An antibody Fv against a tetratricopeptide repeat protein from Aliarcobacter

The target was a tetratricopeptide repeat protein from Aliarcobacter, or possibly a single domain of it. The site was mostly helical. It centred on a short loop and the helix that follows it near the C-terminus, and it extended onto helices from earlier in the chain.

Target sequence: MKKIFLTIMILNSLYGFATTQNGINLFEKGEYKKAIDIFKQLSLQNDGLSQAYLGLMYRHGLGVTQDFQKSLDYYKKSCDDGFAIGCEWYQRLKSE

Starting Fv: VH: QITLKESGPTLVKPTQTLTLTCTVSGFSKSLGSIHWIRQPPGKALEWLGVIRDEDSTSYNAAFMSRLTITKDNSKNQVVLTMNNMDPVDTATYYCARDDYGNHVIAYWGQGTLVTVSS VL: DIQMTQSPSSLSASVGDRVTITCKASQDIFKFFAWYQQKPGKAPKLLIYDVSDRHTGVPDRFSGSGYGTDFTFTISSLQPEDIATYFCQQHIQISRTFGQGTKLEIK

Nothing was measured at the bench, and every structure and outcome described here was computed. Residues are numbered sequentially along each chain, not by an antibody convention.

In the starting model, CDR-L3 lay against the target loop, with light-chain Ile92 and Ile94 making main-chain hydrogen bonds to target Ala84 and Gly82, respectively. Light-chain Phe30, Phe32 and Tyr67 covered a patch formed by target Thr20, Gln21, Leu49 and Ile85. Heavy-chain Arg52, Glu54, Asp98 and His103 faced the C-terminal helix around target Cys87, Glu88 and Gln91. Each mutant was made from, and compared with, the best design up to that point, which I call the parent sequence.

1. Mutating heavy-chain arginine 52 to tryptophan, in CDR-H2, was predicted to be strongly deleterious. The arginine had rested against target Cys87 and Gln91, whereas the mutant could not be placed on the target with any confidence. A rigid indole may fit poorly where a long, flexible, charged side chain had lain along the helix, but there were no reliable new contacts to check that against. The parent sequence was kept.

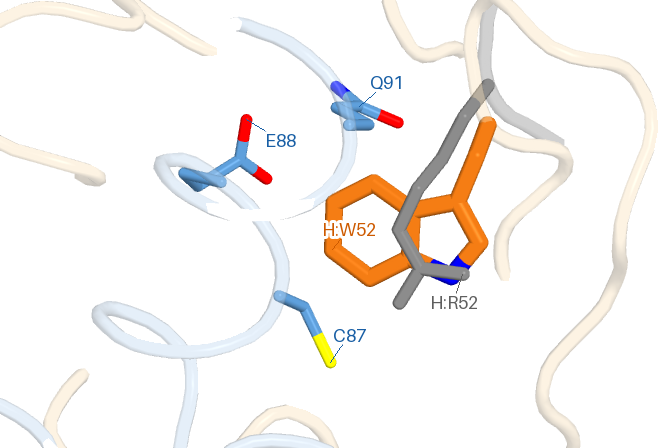
Heavy-chain arginine 52 to tryptophan, overlaid on the parent pose, with the old side chain in gray, the new one in orange and target Cys87, Glu88 and Gln91 in blue. The close-ups each come from a single predicted structure, whose polar contacts are dashed; the text counts only contacts that most of the models share.

2. Light-chain lysine 31 to asparagine, in CDR-L1, was predicted to destabilize the complex severely. The lysine had made no consistent contact with the target, and the mutant had no well-defined binding mode, so the contacts did not explain the result. Losing the charge, or disturbing the loop between light-chain Phe30 and Phe32, might have mattered. Lysine stayed.

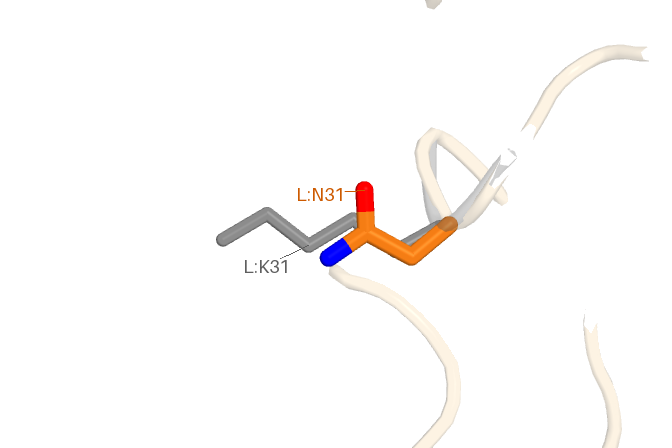
Light-chain lysine 31 to asparagine, overlaid on the parent pose, with no target residue near enough to be drawn.

3. With heavy-chain glycine 101 changed to arginine, in CDR-H3, the Fv was predicted to bind far worse. The glycine had no persistent partner on the target at this stage, and the mutant gave no trustworthy pose. Glycine allows backbone angles and tight spaces that other residues do not, so a large side chain may have distorted the loop, although the contacts offered no evidence either way. The mutation was dropped.

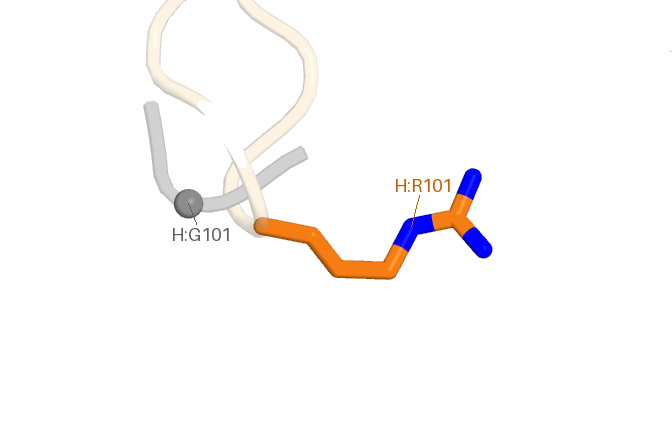
Heavy-chain glycine 101 to arginine, superimposed on the parent pose, where no target residue lay close enough to be shown.

4. Changing light-chain glutamine 93 to lysine, in CDR-L3, was predicted to be beneficial. The glutamine had only grazed target Gly82 and Ala84, while the lysine lay against target Phe83. Lysine has a run of methylene groups that can cover an aromatic ring while leaving its charged tip solvated, and that packing plausibly accounted for the gain, since no salt bridge appeared. This mutant became the parent sequence.

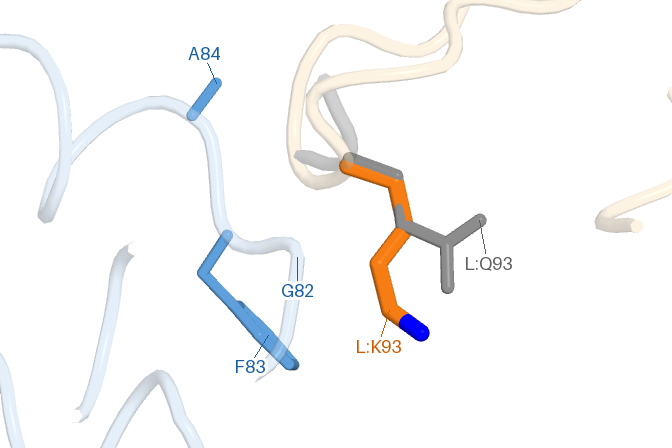
Light-chain glutamine 93 to lysine, with target Gly82, Phe83 and Ala84.

5. Light-chain isoleucine 94 to leucine, in CDR-L3, was predicted to destabilize the complex greatly. In the parent sequence the isoleucine nestled among target Cys79, Gly82, Phe83, Ala84 and Cys87. Leucine preserved the main-chain hydrogen bond to Gly82 and the packing on Ala84 and Cys87, but no longer packed against Cys79, Gly82 or Phe83. Because the two residues are isomers, the likely issue was shape: a branch at the beta carbon seemed to fill this surface better than a branch one carbon further out. Isoleucine was retained.

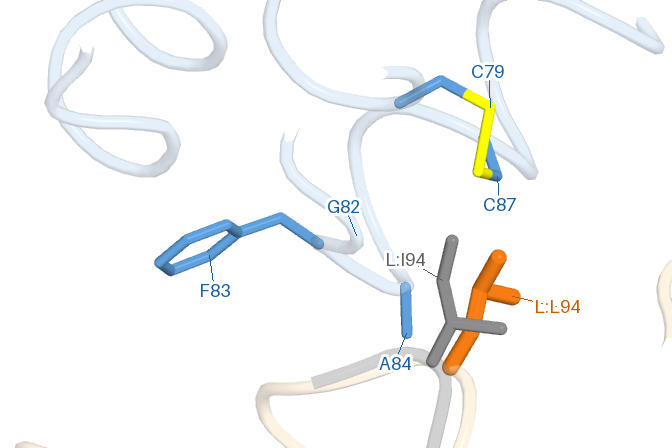
Light-chain isoleucine 94 to leucine, with target Cys79, Gly82, Phe83, Ala84 and Cys87.

6. The mutant carrying heavy-chain arginine 52 to serine was predicted to bind much worse. No dependable pose emerged to replace the one in which arginine met target Cys87 and Gln91. A small polar residue had now fared as poorly as a bulky aromatic one, so crowding alone could not explain both. More probably the position needed the reach or the positive charge of arginine, which remained in place.

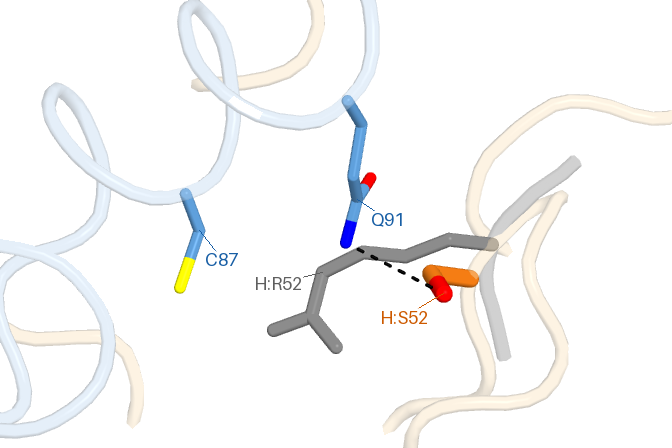
Heavy-chain arginine 52 to serine, beside target Cys87 and Gln91.

7. Light-chain lysine 93 to methionine and light-chain isoleucine 94 to valine, made together in CDR-L3, were predicted to be highly deleterious. The original pair had covered target Phe83 and the surface around Cys79 and Cys87, but the docking of the double mutant was too uncertain to assign contacts. Valine keeps the beta branch and is a carbon shorter, while methionine keeps much of the length of lysine without its charge. Either loss could have been responsible, and neither mutation was carried forward.

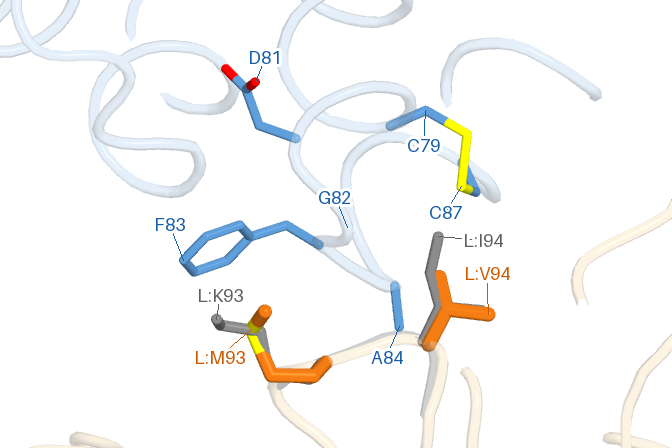
Light-chain lysine 93 to methionine and isoleucine 94 to valine, with target Cys79, Asp81, Gly82, Phe83, Ala84 and Cys87.

8. Heavy-chain aspartate 53 to leucine, in CDR-H2, was predicted to be deleterious. The aspartate had merely brushed target Gln91, and the mutant gained a backbone hydrogen bond to that residue, so the contacts did not account for the loss. A hydrophobic side chain may have been a poor substitute for a carboxylate at the edge of the interface. The parent sequence stood.

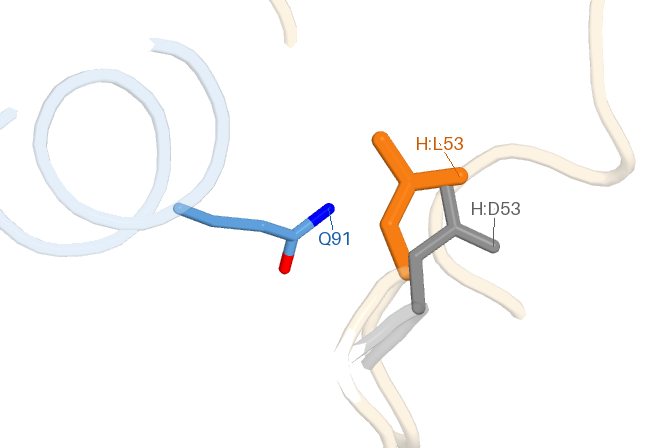
Heavy-chain aspartate 53 to leucine, near target Gln91.

9. Mutation of heavy-chain aspartate 53 to asparagine was predicted to destabilize the complex. Asparagine packed against target Gln91, which the aspartate had scarcely reached, so once more a closer contact came with a poorer result. Asparagine is nearly the same shape as aspartate, and what it shares with leucine is the lack of a negative charge. I inferred that the charge was useful, perhaps for holding the loop in shape. Aspartate was kept.

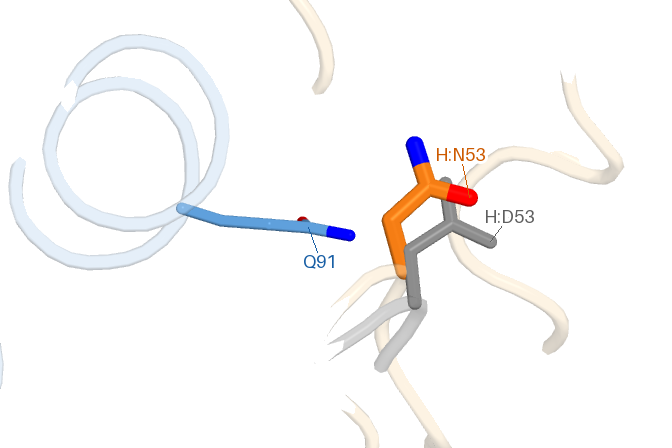
Heavy-chain aspartate 53 to asparagine, with target Gln91.

10. Combining heavy-chain aspartate 53 to arginine with light-chain phenylalanine 32 to histidine, in CDR-L1, gave an Fv that was predicted to bind worse. It also sat differently on the target. Heavy-chain residue 53 exchanged a glancing contact with target Gln91 for an equally faint one with Ala84. Light-chain Phe32 had leaned on target Leu49, whereas the histidine lay against target Leu56 and Trp89 and hydrogen-bonded to His60. These contacts belonged to another binding mode and evidently did not make up for the one abandoned. The effects of the two mutations could not be separated, and both were discarded.

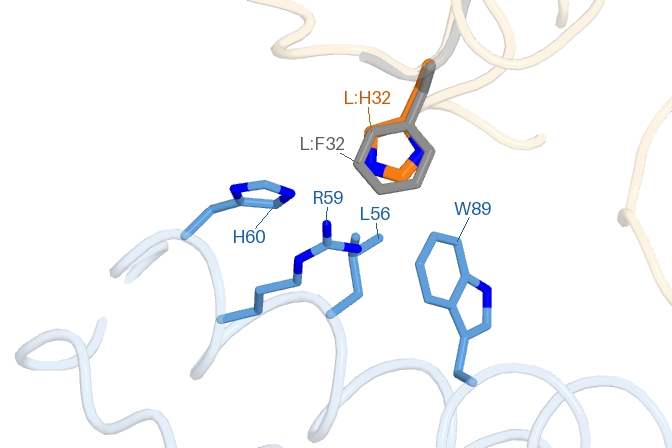
Light-chain phenylalanine 32 to histidine, with the parent Fv laid onto the mutant pose and target Leu56, Arg59, His60 and Trp89 drawn.

11. Heavy-chain glutamate 54 to aspartate, in CDR-H2, was predicted to stabilize the complex. The glutamate had simply rested on target Gln91. The aspartate hydrogen-bonded to Gln91 and formed a salt bridge with target Lys94, so removing a methylene apparently put the same charge where it could meet both partners. Elsewhere, light-chain Ile94 lost its packing on target Phe83, but the balance was favorable and Asp54 entered the parent sequence.

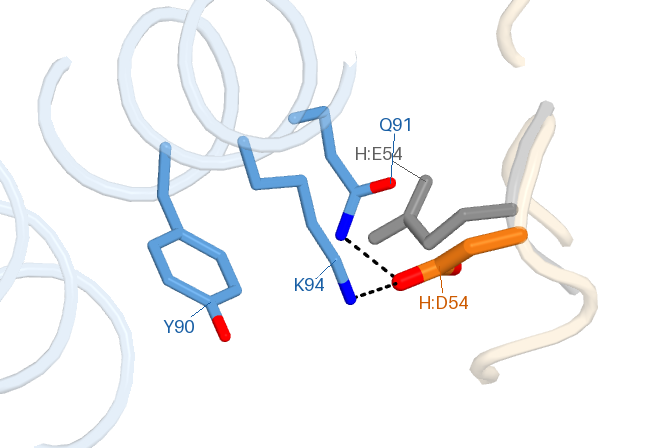
Heavy-chain glutamate 54 to aspartate, with target Tyr90, Gln91 and Lys94.

12. Heavy-chain histidine 103 to threonine, in CDR-H3, together with light-chain isoleucine 92 to valine, in CDR-L3, was predicted to be strongly beneficial. The histidine had lain over target Ile85 and Glu88, and the threonine sat on Ala84 and Ile85 instead. Valine did what isoleucine had done, touching target Phe83 and keeping the main-chain hydrogen bond to Ala84. Around them, heavy-chain Arg52 picked up packing on target Cys87, heavy-chain Asp54 did so on Gln91, and heavy-chain Tyr100 gained a hydrogen bond to target Arg92, while light-chain Phe32 lost contact with target Ile85. The smaller side chains may have let the heavy chain settle closer to the helix, though neither mutation could be credited alone. Both were carried forward.

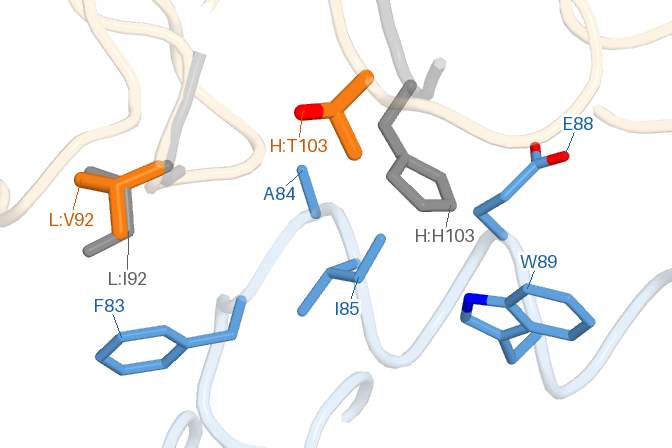
Heavy-chain histidine 103 to threonine and light-chain isoleucine 92 to valine, with target Phe83, Ala84, Ile85, Glu88 and Trp89.

13. Changing heavy-chain aspartate 54 to arginine was predicted to destabilize the complex markedly. Arginine lay against target Gln91 and Ser95, but the hydrogen bonding to Gln91 and the salt bridge to Lys94 were gone. Reversing the charge beside a target lysine probably turned attraction into repulsion. A backbone hydrogen bond from heavy-chain Gly101 to target Glu88 also disappeared, as did the contact between light-chain Ile94 and target Cys79. The parent sequence was unchanged.

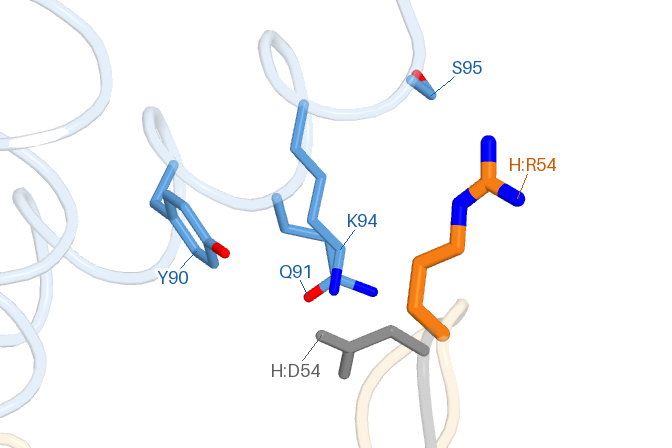
Heavy-chain aspartate 54 to arginine, with target Tyr90, Gln91, Lys94 and Ser95.

14. With light-chain valine 92 mutated to tryptophan, the Fv was predicted to bind far worse. Tryptophan kept the contact with target Phe83 and the main-chain bond to Ala84, and it also reached target Leu49. However, light-chain Phe30 came away from target Ile24, and light-chain Ile94 from target Ala84. The indole seemed to win its extra contact by displacing its neighbours, at a position that had accommodated both isoleucine and valine. Valine stayed.

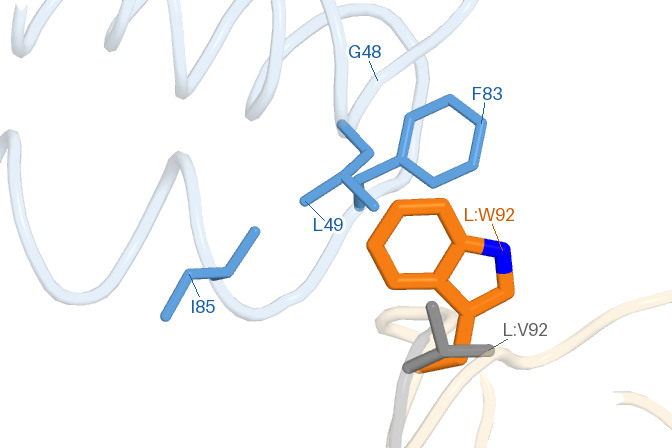
Light-chain valine 92 to tryptophan, with target Gly48, Leu49, Phe83 and Ile85.

15. Heavy-chain aspartate 54 to glutamine, paired with heavy-chain tyrosine 100 to glutamine in CDR-H3, was predicted to be severely deleterious. Gln54 only skimmed target Gln91 and Ser95, without the hydrogen bonding or salt bridge of the aspartate. Tyr100 had both packed against and hydrogen-bonded to target Arg92, which Gln100 hardly reached. Light-chain Ile94 also lost its contact with target Cys79. Each mutation removed a polar attachment to the helix, so both may have contributed, and neither was adopted.

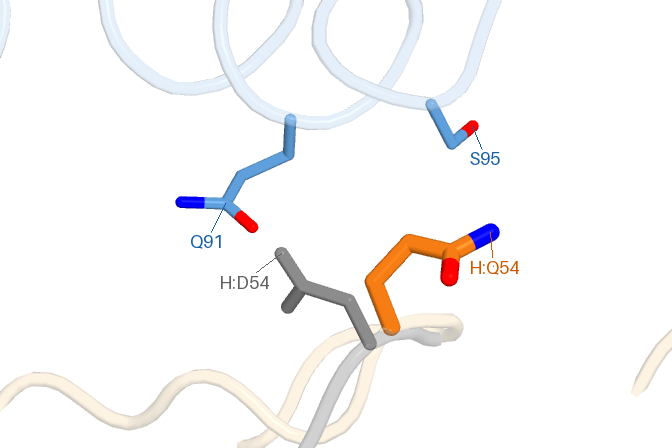
Heavy-chain aspartate 54 to glutamine, with the parent Fv laid onto the mutant pose and target Gln91 and Ser95 drawn.

The best design overall was mutant 12, which had a confidently modelled interface and was predicted to bind far better than the starting Fv. Its heavy chain carried glutamate 54 to aspartate and histidine 103 to threonine, and its light chain carried isoleucine 92 to valine and glutamine 93 to lysine.

Final Fv: VH: QITLKESGPTLVKPTQTLTLTCTVSGFSKSLGSIHWIRQPPGKALEWLGVIRDDDSTSYNAAFMSRLTITKDNSKNQVVLTMNNMDPVDTATYYCARDDYGNTVIAYWGQGTLVTVSS VL: DIQMTQSPSSLSASVGDRVTITCKASQDIFKFFAWYQQKPGKAPKLLIYDVSDRHTGVPDRFSGSGYGTDFTFTISSLQPEDIATYFCQQHVKISRTFGQGTKLEIK

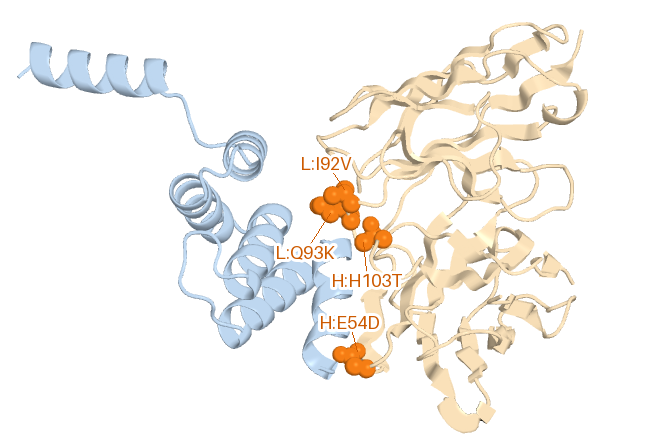
The whole final complex, with the target in pale blue, the Fv in pale orange and the side chains that differ from the start as orange spheres.

At the target loop, the predictions favored a closely fitted CDR-L3, held by main-chain hydrogen bonds to target Gly82 and Ala84. That meant a compact aliphatic residue at light-chain 92, lysine at light-chain 93 against target Phe83, and isoleucine at light-chain 94 reaching target Cys79 and Cys87. A small threonine at heavy-chain 103 suited target Ala84 and Ile85, at least alongside light-chain Val92. The aromatic light-chain Phe30, Phe32 and Tyr67 covered target Thr20, Gln21, Ile24 and Leu49, although none was tested alone.

Along the C-terminal helix, they favored well-placed polar side chains: arginine at heavy-chain 52 over target Cys87 and Gln91, a short acid at heavy-chain 54 for target Gln91 and Lys94, and probably tyrosine at heavy-chain 100 for target Arg92. They argued against a positive charge at heavy-chain 54, tryptophan at heavy-chain 52 or light-chain 92, and altered branching at light-chain 94. They also favored keeping heavy-chain Asp53 and Gly101 and light-chain Lys31, where the substitutions tried were predicted to weaken binding even though those residues had shown little or no contact with the target when they were mutated.